Design review of a minibinder against an Amycolatopsis Acb2/Tad1 hairpin domain

The binder covered a mostly helical surface of its target, an Acb2/Tad1 hairpin domain-containing protein from Amycolatopsis. This surface was a stretch of aliphatic and aromatic side chains, with acidic residues at one end and an arginine at the other. The 87-residue binder lay against it mainly through helices 1 and 3. Every structure and binding outcome here came from computer prediction, and none was measured in the laboratory.

Target sequence: MSEQQPTSELIDTGSQNVTGYRKQTPDALDTVNEIKHVEEVVAKLWRWVRARPTVPTDPRQLALARTAFEEGFMHLNRAVFQPVDPFEGD

Starting binder sequence: SIDYAQEGLSFAILFFRAVTGDEEAAEEFDERYDSFTELMSEEHGVTFTEDGDYEFEDGDDSGLSDEVFAFIELLALTYRLMKRFRG

Modelled complex:
Amino acid sequence: MSEQQPTSELIDTGSQNVTGYRKQTPDALDTVNEIKHVEEVVAKLWRWVRARPTVPTDPRQLALARTAFEEGFMHLNRAVFQPVDPFEGD
Amino acid sequence: SIDYAQEGLSFAILFFRAVTGDEEAAEEFDERYDSFTELMSEEHGVTFTEDGDYEFEDGDDSGLSDEVFAFIELLALTYRLMKRFRG
């Protein structure tokens, strides 16, 4: 017996125009997926640099580099999803 | 020999500068992309297409290290994203 229900069916429908769903074009979804693939490759390279037995690395700088990459990818994804700007009213 | 993990991370940083509007970085991205894809073609028999895909000359990639493969993939992926952002 399955008791799982989609959460969207439990949502009050009084504000259906206010989305609880992300609405993106197929092109935007493809772009975000490609950004995710770049991030996966960058993370793999980062782990290889960290794991090197013959080249010492500064762990503080390596962690800072990881943070910079994470922030850069977050901003790229946000640039693609382009939330509605509430300040663009007339 | 080339340290592909280190070069890949440097190239990823260049990609970020280019895609966020740094025109000098965008020119450098194009120059380094052309140099790296030429090197990959000469050393490993891979051809990069205008669509940002890649094909091996004999369809054989069994002799490539994981680092070289990751670098080739990074080149293709960042190139495709640059095209998307450029329009």

Each variant was made by changing the incumbent, the best binder up to that point, and was compared with it.

Variant 1. Asp3Leu and Asp66Asn each removed a negative charge. Binder Asp3, in a loop, had formed a salt bridge with target Arg52, and Asp66 in helix 3 had rested against target Trp48. With these changes, the predicted association seemed to deteriorate, and the starting design stayed. Neither new residue held a steady contact. Binder Ala70 gained target Leu45, while binder Leu9 lost target Val49. The broken salt bridge was a plausible cause, although the changes were not separated.

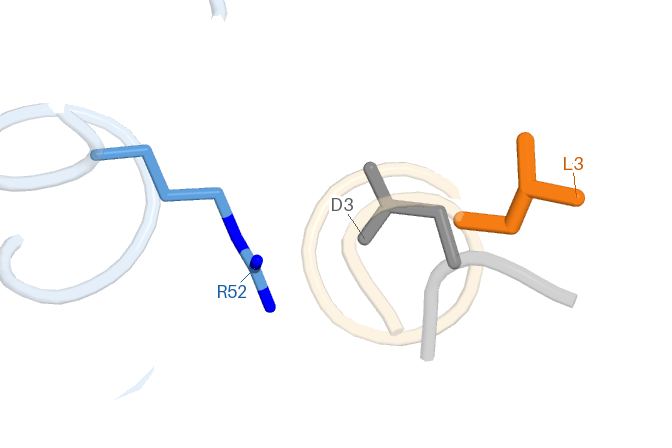
Asp3Leu beside target Arg52, with the old side chain in gray, the new one in orange and target residues in blue. Dashes in these pictures mark polar contacts in a single prediction; the text counts only contacts that most of the models share.

Variant 2. Glu67Pro replaced a helix 3 glutamate that leaned on target Trp48. The binder bearing it was predicted to perform like the incumbent, and the change was not kept. Pro67 still met Trp48, and binder Ala70 picked up target Leu45. The contact apparently did not need a charge, and proline was probably tolerated because it sat near the start of the helix.

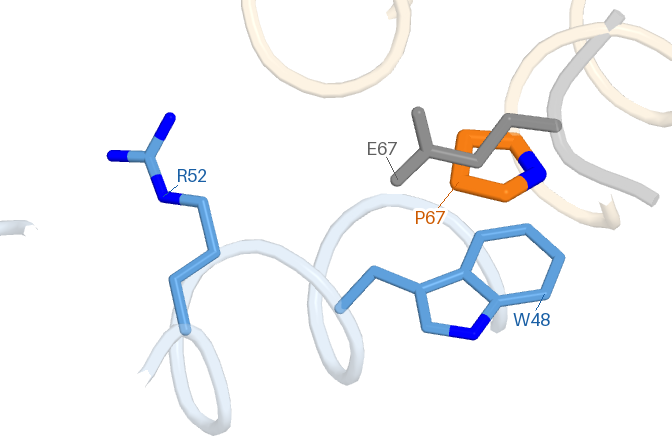
Glu67Pro with target Trp48 and Arg52.

Variant 3. Phe16Leu exchanged a helix 1 ring that lay against target Phe69, Gly72, Phe73 and Leu76. Carrying it, the binder was improved in predicted binding and became the incumbent. Leu16 gave up Leu76 but kept the others, while binder Ala12 reached target Phe69 and binder Phe85 reached target Thr31. A smaller hydrophobic side chain may have let the helices settle closer together.

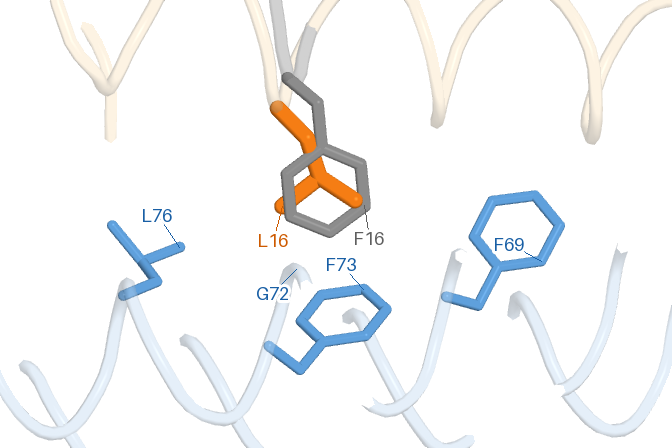
Phe16Leu with target Phe69, Gly72, Phe73 and Leu76.

Variant 4. Leu9Ala and Phe85Leu shortened side chains at opposite ends of the interface. In the incumbent, Leu9 of helix 1 sat among target Val42, Leu45, Trp46, Val49 and Phe69, and Phe85 of helix 3 covered target Thr31, Leu76 and Val80. Predicted binding was severely impaired, and the pair was dropped. The binder could no longer be placed reliably. Either change could have left a hydrophobic patch underfilled.

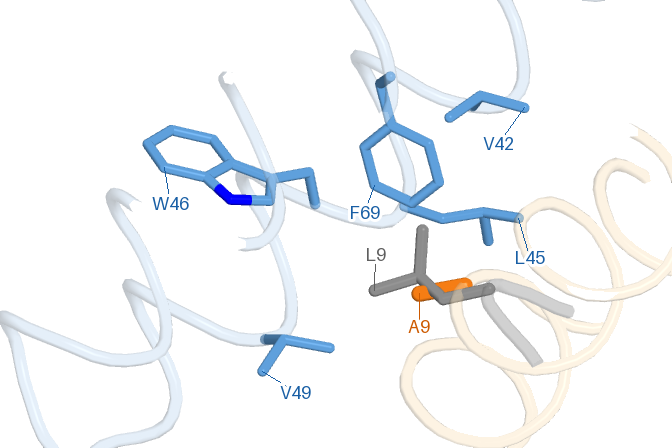
Leu9Ala with target Val42, Leu45, Trp46, Val49 and Phe69.

Variant 5. Asp3Leu returned alongside Leu81Phe. Asp3 had paired with target Arg52, and Leu81 in helix 3 had touched target Glu34 and Ile35. Predicted affinity was far lower than the incumbent's, so neither was kept. No dependable complex emerged. Asp3Leu had accompanied a milder loss in variant 1, which cast suspicion on crowding by Phe81 without proving it.

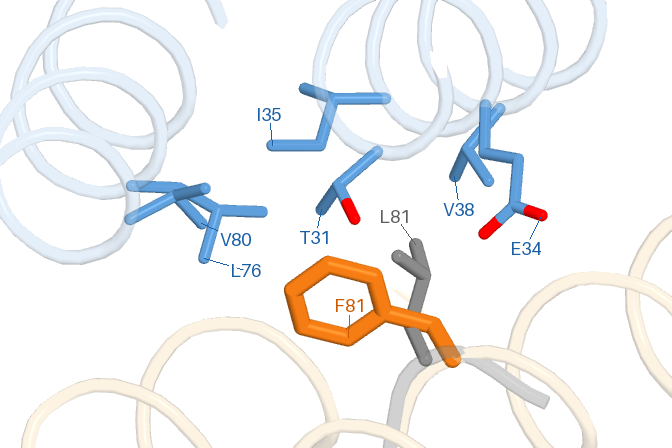
Leu81Phe with target Thr31, Glu34, Ile35, Val38, Leu76 and Val80.

Variant 6. Ala12Ile enlarged a helix 1 residue facing target Phe69. Arg84His shortened a helix 3 residue that hydrogen-bonded to target Thr31 and formed a salt bridge with target Glu34. In computation the pair looked like a major downgrade, and it was discarded. The binder's position was uncertain. Isoleucine may have been too bulky for the gap, or the shorter, mostly neutral histidine may have failed to replace arginine's polar contacts.

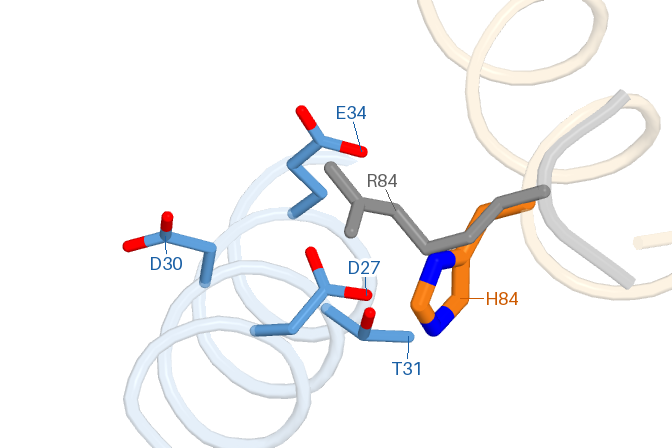
Arg84His, overlaid on the earlier design's pose, with target Asp27, Asp30, Thr31 and Glu34.

Variant 7. Leu77Phe and Leu81Phe put rings on successive turns of helix 3. Leu77 had met target His37 and Val38, and Leu81 target Glu34 and Ile35. With both changes, the modelled association seemed to deteriorate sharply, and the incumbent stood. There was no trustworthy arrangement to inspect. Phe81 had also appeared in variant 5, suggesting that this face had little room for rigid bulk, though neither ring was tested alone.

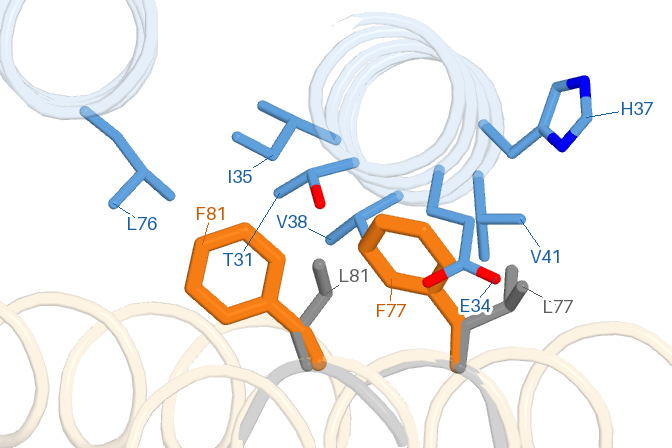
Leu77Phe and Leu81Phe, overlaid on the earlier design's pose, with target residues including Glu34, Ile35, His37 and Val38.

Variant 8. Ala12Phe placed a ring where alanine had touched target Phe69, and Glu73Val replaced a helix 3 residue that only grazed target Val41. This binder was predicted to underperform the incumbent by a wide margin and was set aside. Its placement was unresolved. Together with variant 6, it hinted that binder position 12 needed to stay small, although valine, a poor helix former, could also have contributed.

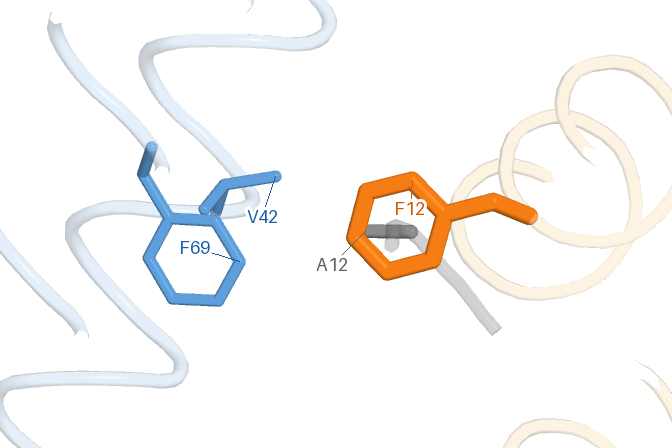
Ala12Phe with target Val42 and Phe69.

Variant 9. Ala5Gln lengthened a residue near the start of helix 1 that nestled against target Leu45 and Trp48. Carrying it, the binder was greatly impaired in predicted binding, and alanine was retained. No reliable binding mode was found. This single change suggested that a long polar side chain suited the spot poorly, perhaps because its amide would be buried against hydrophobic groups without hydrogen-bond partners.

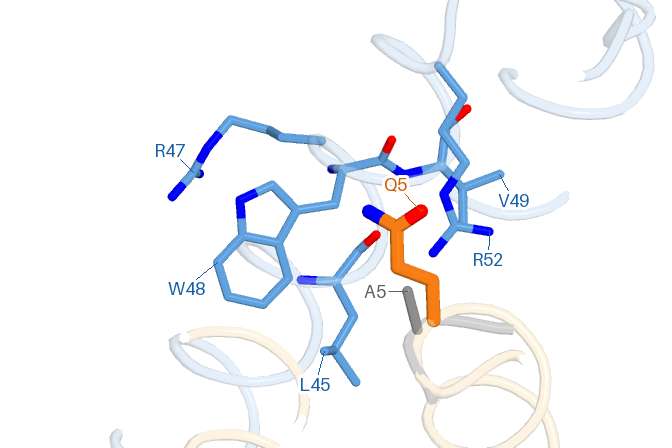
Ala5Gln, overlaid on the earlier design's pose, with target Leu45, Arg47, Trp48, Val49 and Arg52.

Variant 10. Ala5Val and Leu77Met altered the residues facing target Leu45 and Trp48, and target His37 and Val38, respectively. Predicted binding was preserved, and the incumbent remained. Both kept those partners, with Val5 adding target Arg52 and Met77 adding target Val41, while binder Leu9 lost target Val42. Both sites seemed to accept modest nonpolar replacements, but the added contacts brought no net benefit.

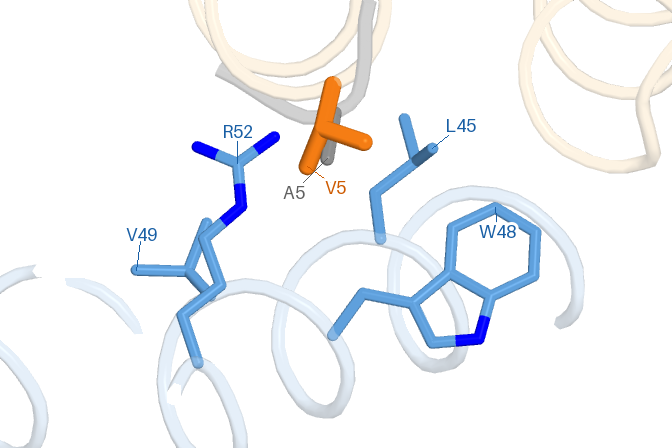
Ala5Val with target Leu45, Trp48, Val49 and Arg52.

Variant 11. Glu73Phe replaced the glutamate that brushed target Val41, and Phe85Tyr added a hydroxyl to the ring lying on target Thr31, Leu76 and Val80. Computed affinity was much lower than the incumbent's, and both were rejected. The partners had no convincing arrangement. A hydroxyl might have been costly in that largely nonpolar patch, or Phe73 on the binder might have obstructed the approach of helix 3.

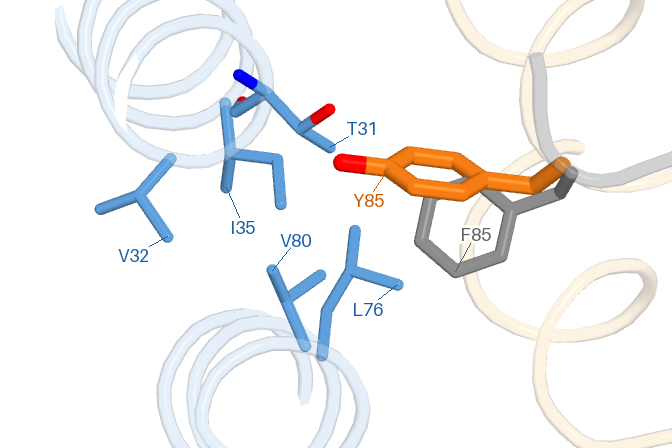
Phe85Tyr, overlaid on the earlier design's pose, with target Thr31, Val32, Ile35, Leu76 and Val80.

Variant 12. Leu9Ile moved the branch point of the side chain surrounded by target Val42, Leu45, Trp46, Val49 and Phe69. Leu16Tyr restored a ring opposite target Phe69, Gly72 and Phe73. The calculation made this look like a steep downgrade, and it was not adopted. The binder's location was unclear. Tyrosine may have undone the fit gained in variant 3, and isoleucine may have had the wrong shape despite matching leucine in size.

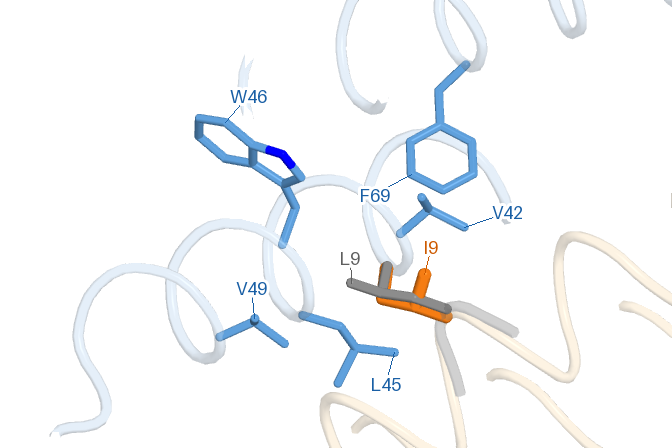
Leu9Ile with target Val42, Leu45, Trp46, Val49 and Phe69.

Variant 13. Ala5Pro changed the residue against target Leu45 and Trp48, and Gly87Gln changed the binder's last residue, which had no lasting target contact. With these changes, the predicted association seemed to improve, and both entered the incumbent. Pro5 kept alanine's partners and Gln87 stayed free of the target, so the contacts did not explain the gain. Proline is compact and nonpolar and may have steadied the start of helix 1, but its share was not isolated.

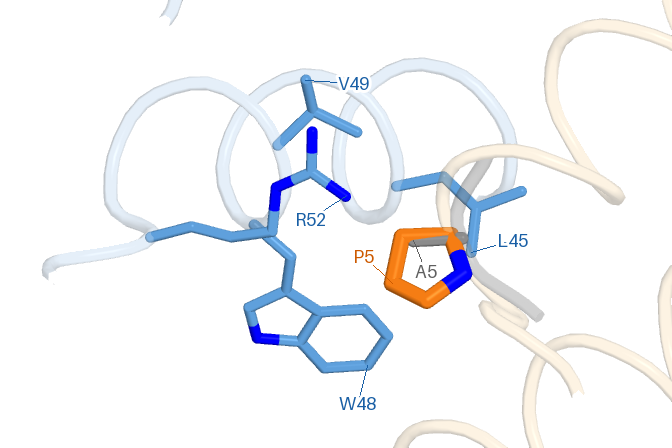
Ala5Pro with target Leu45, Trp48, Val49 and Arg52.

Variant 14. Ala70Asp introduced a charge where a helix 3 methyl group had met target Trp48. The binder bearing it was predicted to fall far short of the incumbent, and alanine stayed. The complex could not be modelled with confidence. A carboxylate pressed against tryptophan would probably shed water without compensation, and aspartate also tends to weaken a helix.

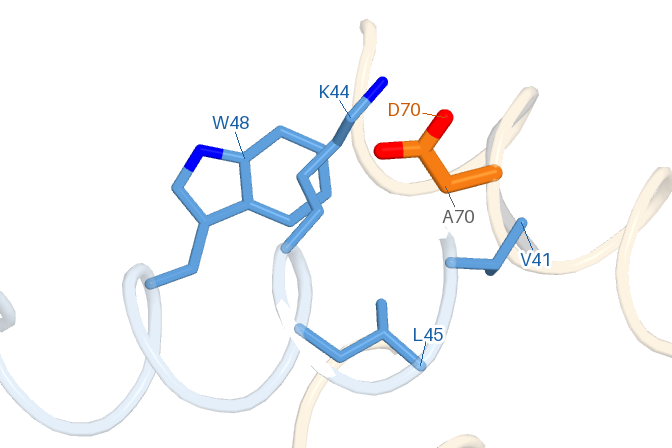
Ala70Asp, overlaid on the earlier design's pose, with target Val41, Lys44, Leu45 and Trp48.

Variant 15. Leu9Phe enlarged the side chain in the pocket formed by target Val42, Leu45, Trp46, Val49 and Phe69. Carrying it, the binder was heavily impaired in computed binding, and leucine was kept. No firm placement resulted. Because this change stood alone, it showed that hydrophobicity was not enough here. The flat, rigid ring probably matched the pocket poorly.

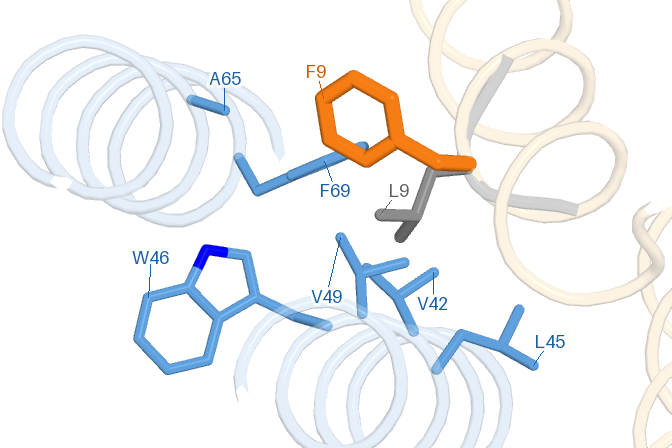
Leu9Phe, overlaid on the earlier design's pose, with target Val42, Leu45, Trp46, Val49, Ala65 and Phe69.

Variant 16. Glu67Pro was tried on the updated incumbent, where the glutamate still leaned on target Trp48. Predicted binding was preserved, and the change was not carried forward. Proline maintained the contact as it had in variant 2, again suggesting that the acidic group contributed little.

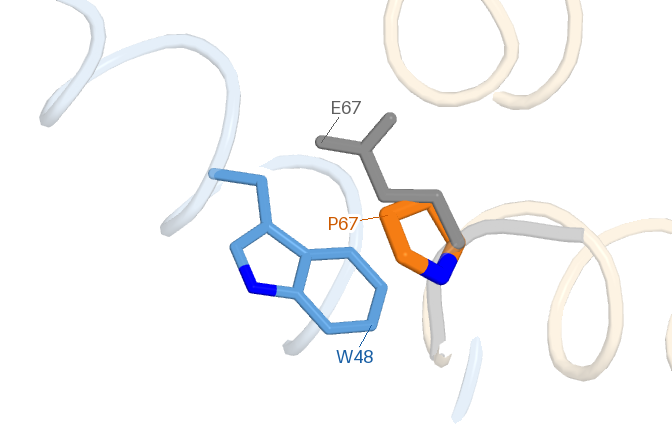
Glu67Pro with target Trp48.

Variant 17. Leu9Met put an unbranched chain among target Val42, Leu45, Trp46, Val49 and Phe69, and Glu67Phe put a ring at the residue touching target Trp48. Expected affinity was far lower than the incumbent's, and neither survived. The binding geometry was unreliable. Methionine may have lacked leucine's fit, but tolerance of proline at binder position 67 did not clear the bulkier phenylalanine of blame.

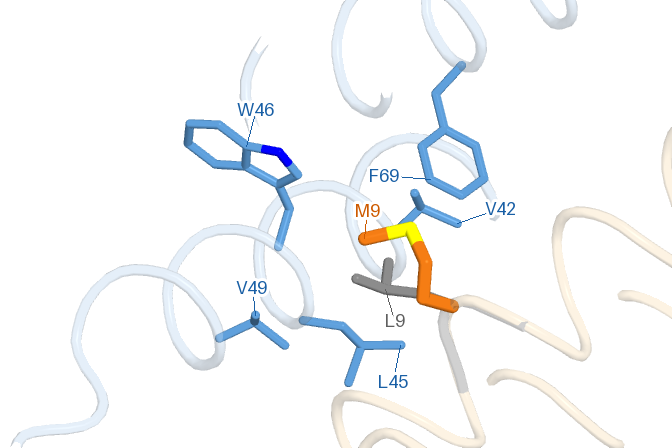
Leu9Met, overlaid on the earlier design's pose, with target Val42, Leu45, Trp46, Val49 and Phe69.

Variant 18. Ile13Ala trimmed a helix 1 residue on target Phe69, and Leu77Ala trimmed the helix 3 residue on target His37 and Val38. In computation this looked like an upgrade, and it became the incumbent. Ala13 still touched Phe69, while Ala77 only skimmed target Glu34, His37 and Val38. Binder Glu73 now lay against His37 and hydrogen-bonded to it, and binder Leu81 reached Val38, though binder Arg84 lost its salt bridge to Glu34. The small, helix-favoring alanines may have allowed closer seating, but neither could be credited alone.

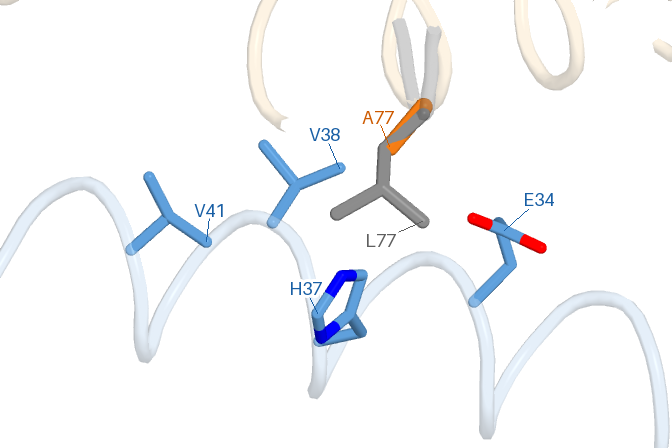
Leu77Ala with target Glu34, His37, Val38 and Val41.

Variant 19. Leu9Phe and Leu16Tyr were combined in helix 1. Leu9 had contacted target Val42, Leu45, Trp46, Val49 and Phe69, and Leu16 target Phe69, Gly72 and Phe73. With both rings, the predicted association seemed to deteriorate badly, and the incumbent was retained. Phe9 gained target Ala65 but lost Leu45 and Val49, while Tyr16 kept only Gly72 and gained target Leu76. Binder Ala13 and Phe15 lost target Phe69 and Leu76, respectively. The added bulk appeared to have displaced helix 1.

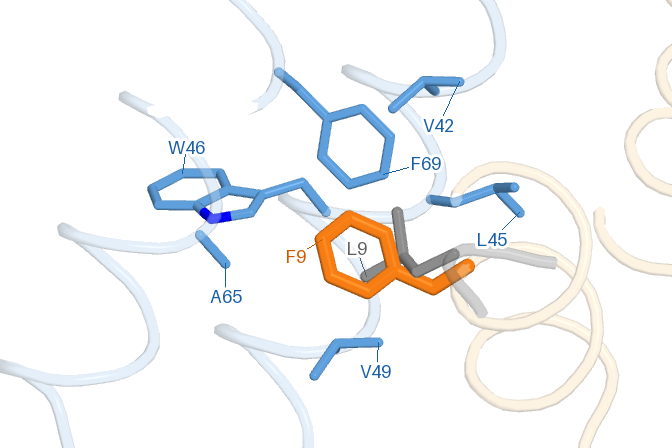
Leu9Phe with target Val42, Leu45, Trp46, Val49, Ala65 and Phe69.

The best design overall was variant 18, which carried Ala5Pro, Ile13Ala, Phe16Leu, Leu77Ala and Gly87Gln. It was predicted to bind far better than the starting design, and its interface was modelled with confidence.

Final binder sequence: SIDYPQEGLSFAALFLRAVTGDEEAAEEFDERYDSFTELMSEEHGVTFTEDGDYEFEDGDDSGLSDEVFAFIELLAATYRLMKRFRQ

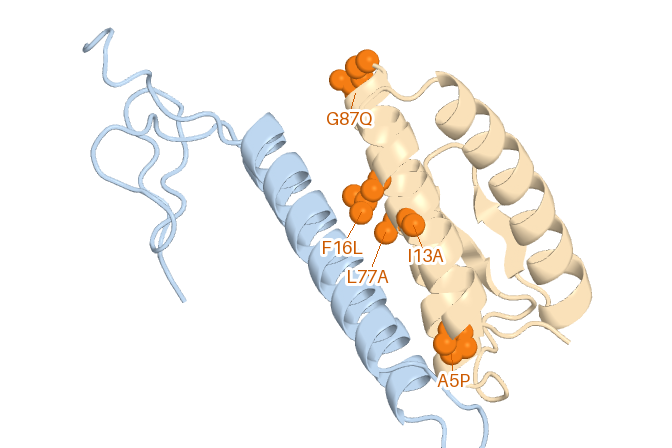
The final complex, with the target in pale blue, the binder in pale orange and side chains that differ from the start as orange spheres.

On helix 1, the predictions favored closely fitted hydrophobic residues. Binder Leu9 filled the pocket of target Val42, Leu45, Trp46, Val49 and Phe69. Every variant that replaced it fared much worse, though only phenylalanine was tested alone. Opposite target Phe69, the best design had alanines at binder positions 12 and 13, and leucine was preferred to phenylalanine at 16. Binder Phe15 and Val19 covered target Leu76.

Around target Trp48, the predictions favored compact nonpolar residues: proline, alanine or valine at binder position 5 and alanine at 70. Position 67 accepted either glutamate or proline. Binder Asp3 seemed worth keeping for its salt bridge with target Arg52.

Along helix 3, the favored design had alanine at 77, with Leu74, Thr78 and Leu81 covering target Val41, Val38 and Ile35, and Phe85 on target Thr31, Leu76 and Val80. Its polar contacts joined binder Glu73 to target His37, binder Arg80 to target Glu34, and binder Arg84 to target Asp27 and Thr31. Glu73 also lay near the like charge of Glu34, a possible liability.

The clearest changes to avoid were glutamine at binder position 5, phenylalanine at 9 and aspartate at 70. Bulk at 12, tyrosine at 16, phenylalanine at 81 and replacements at 73, 84 and 85 were also disfavored, but only in paired changes. Overall, the predictions favored keeping the leucine anchor and the charged partners at the edges, with side chains between them small enough to let the helices sit close.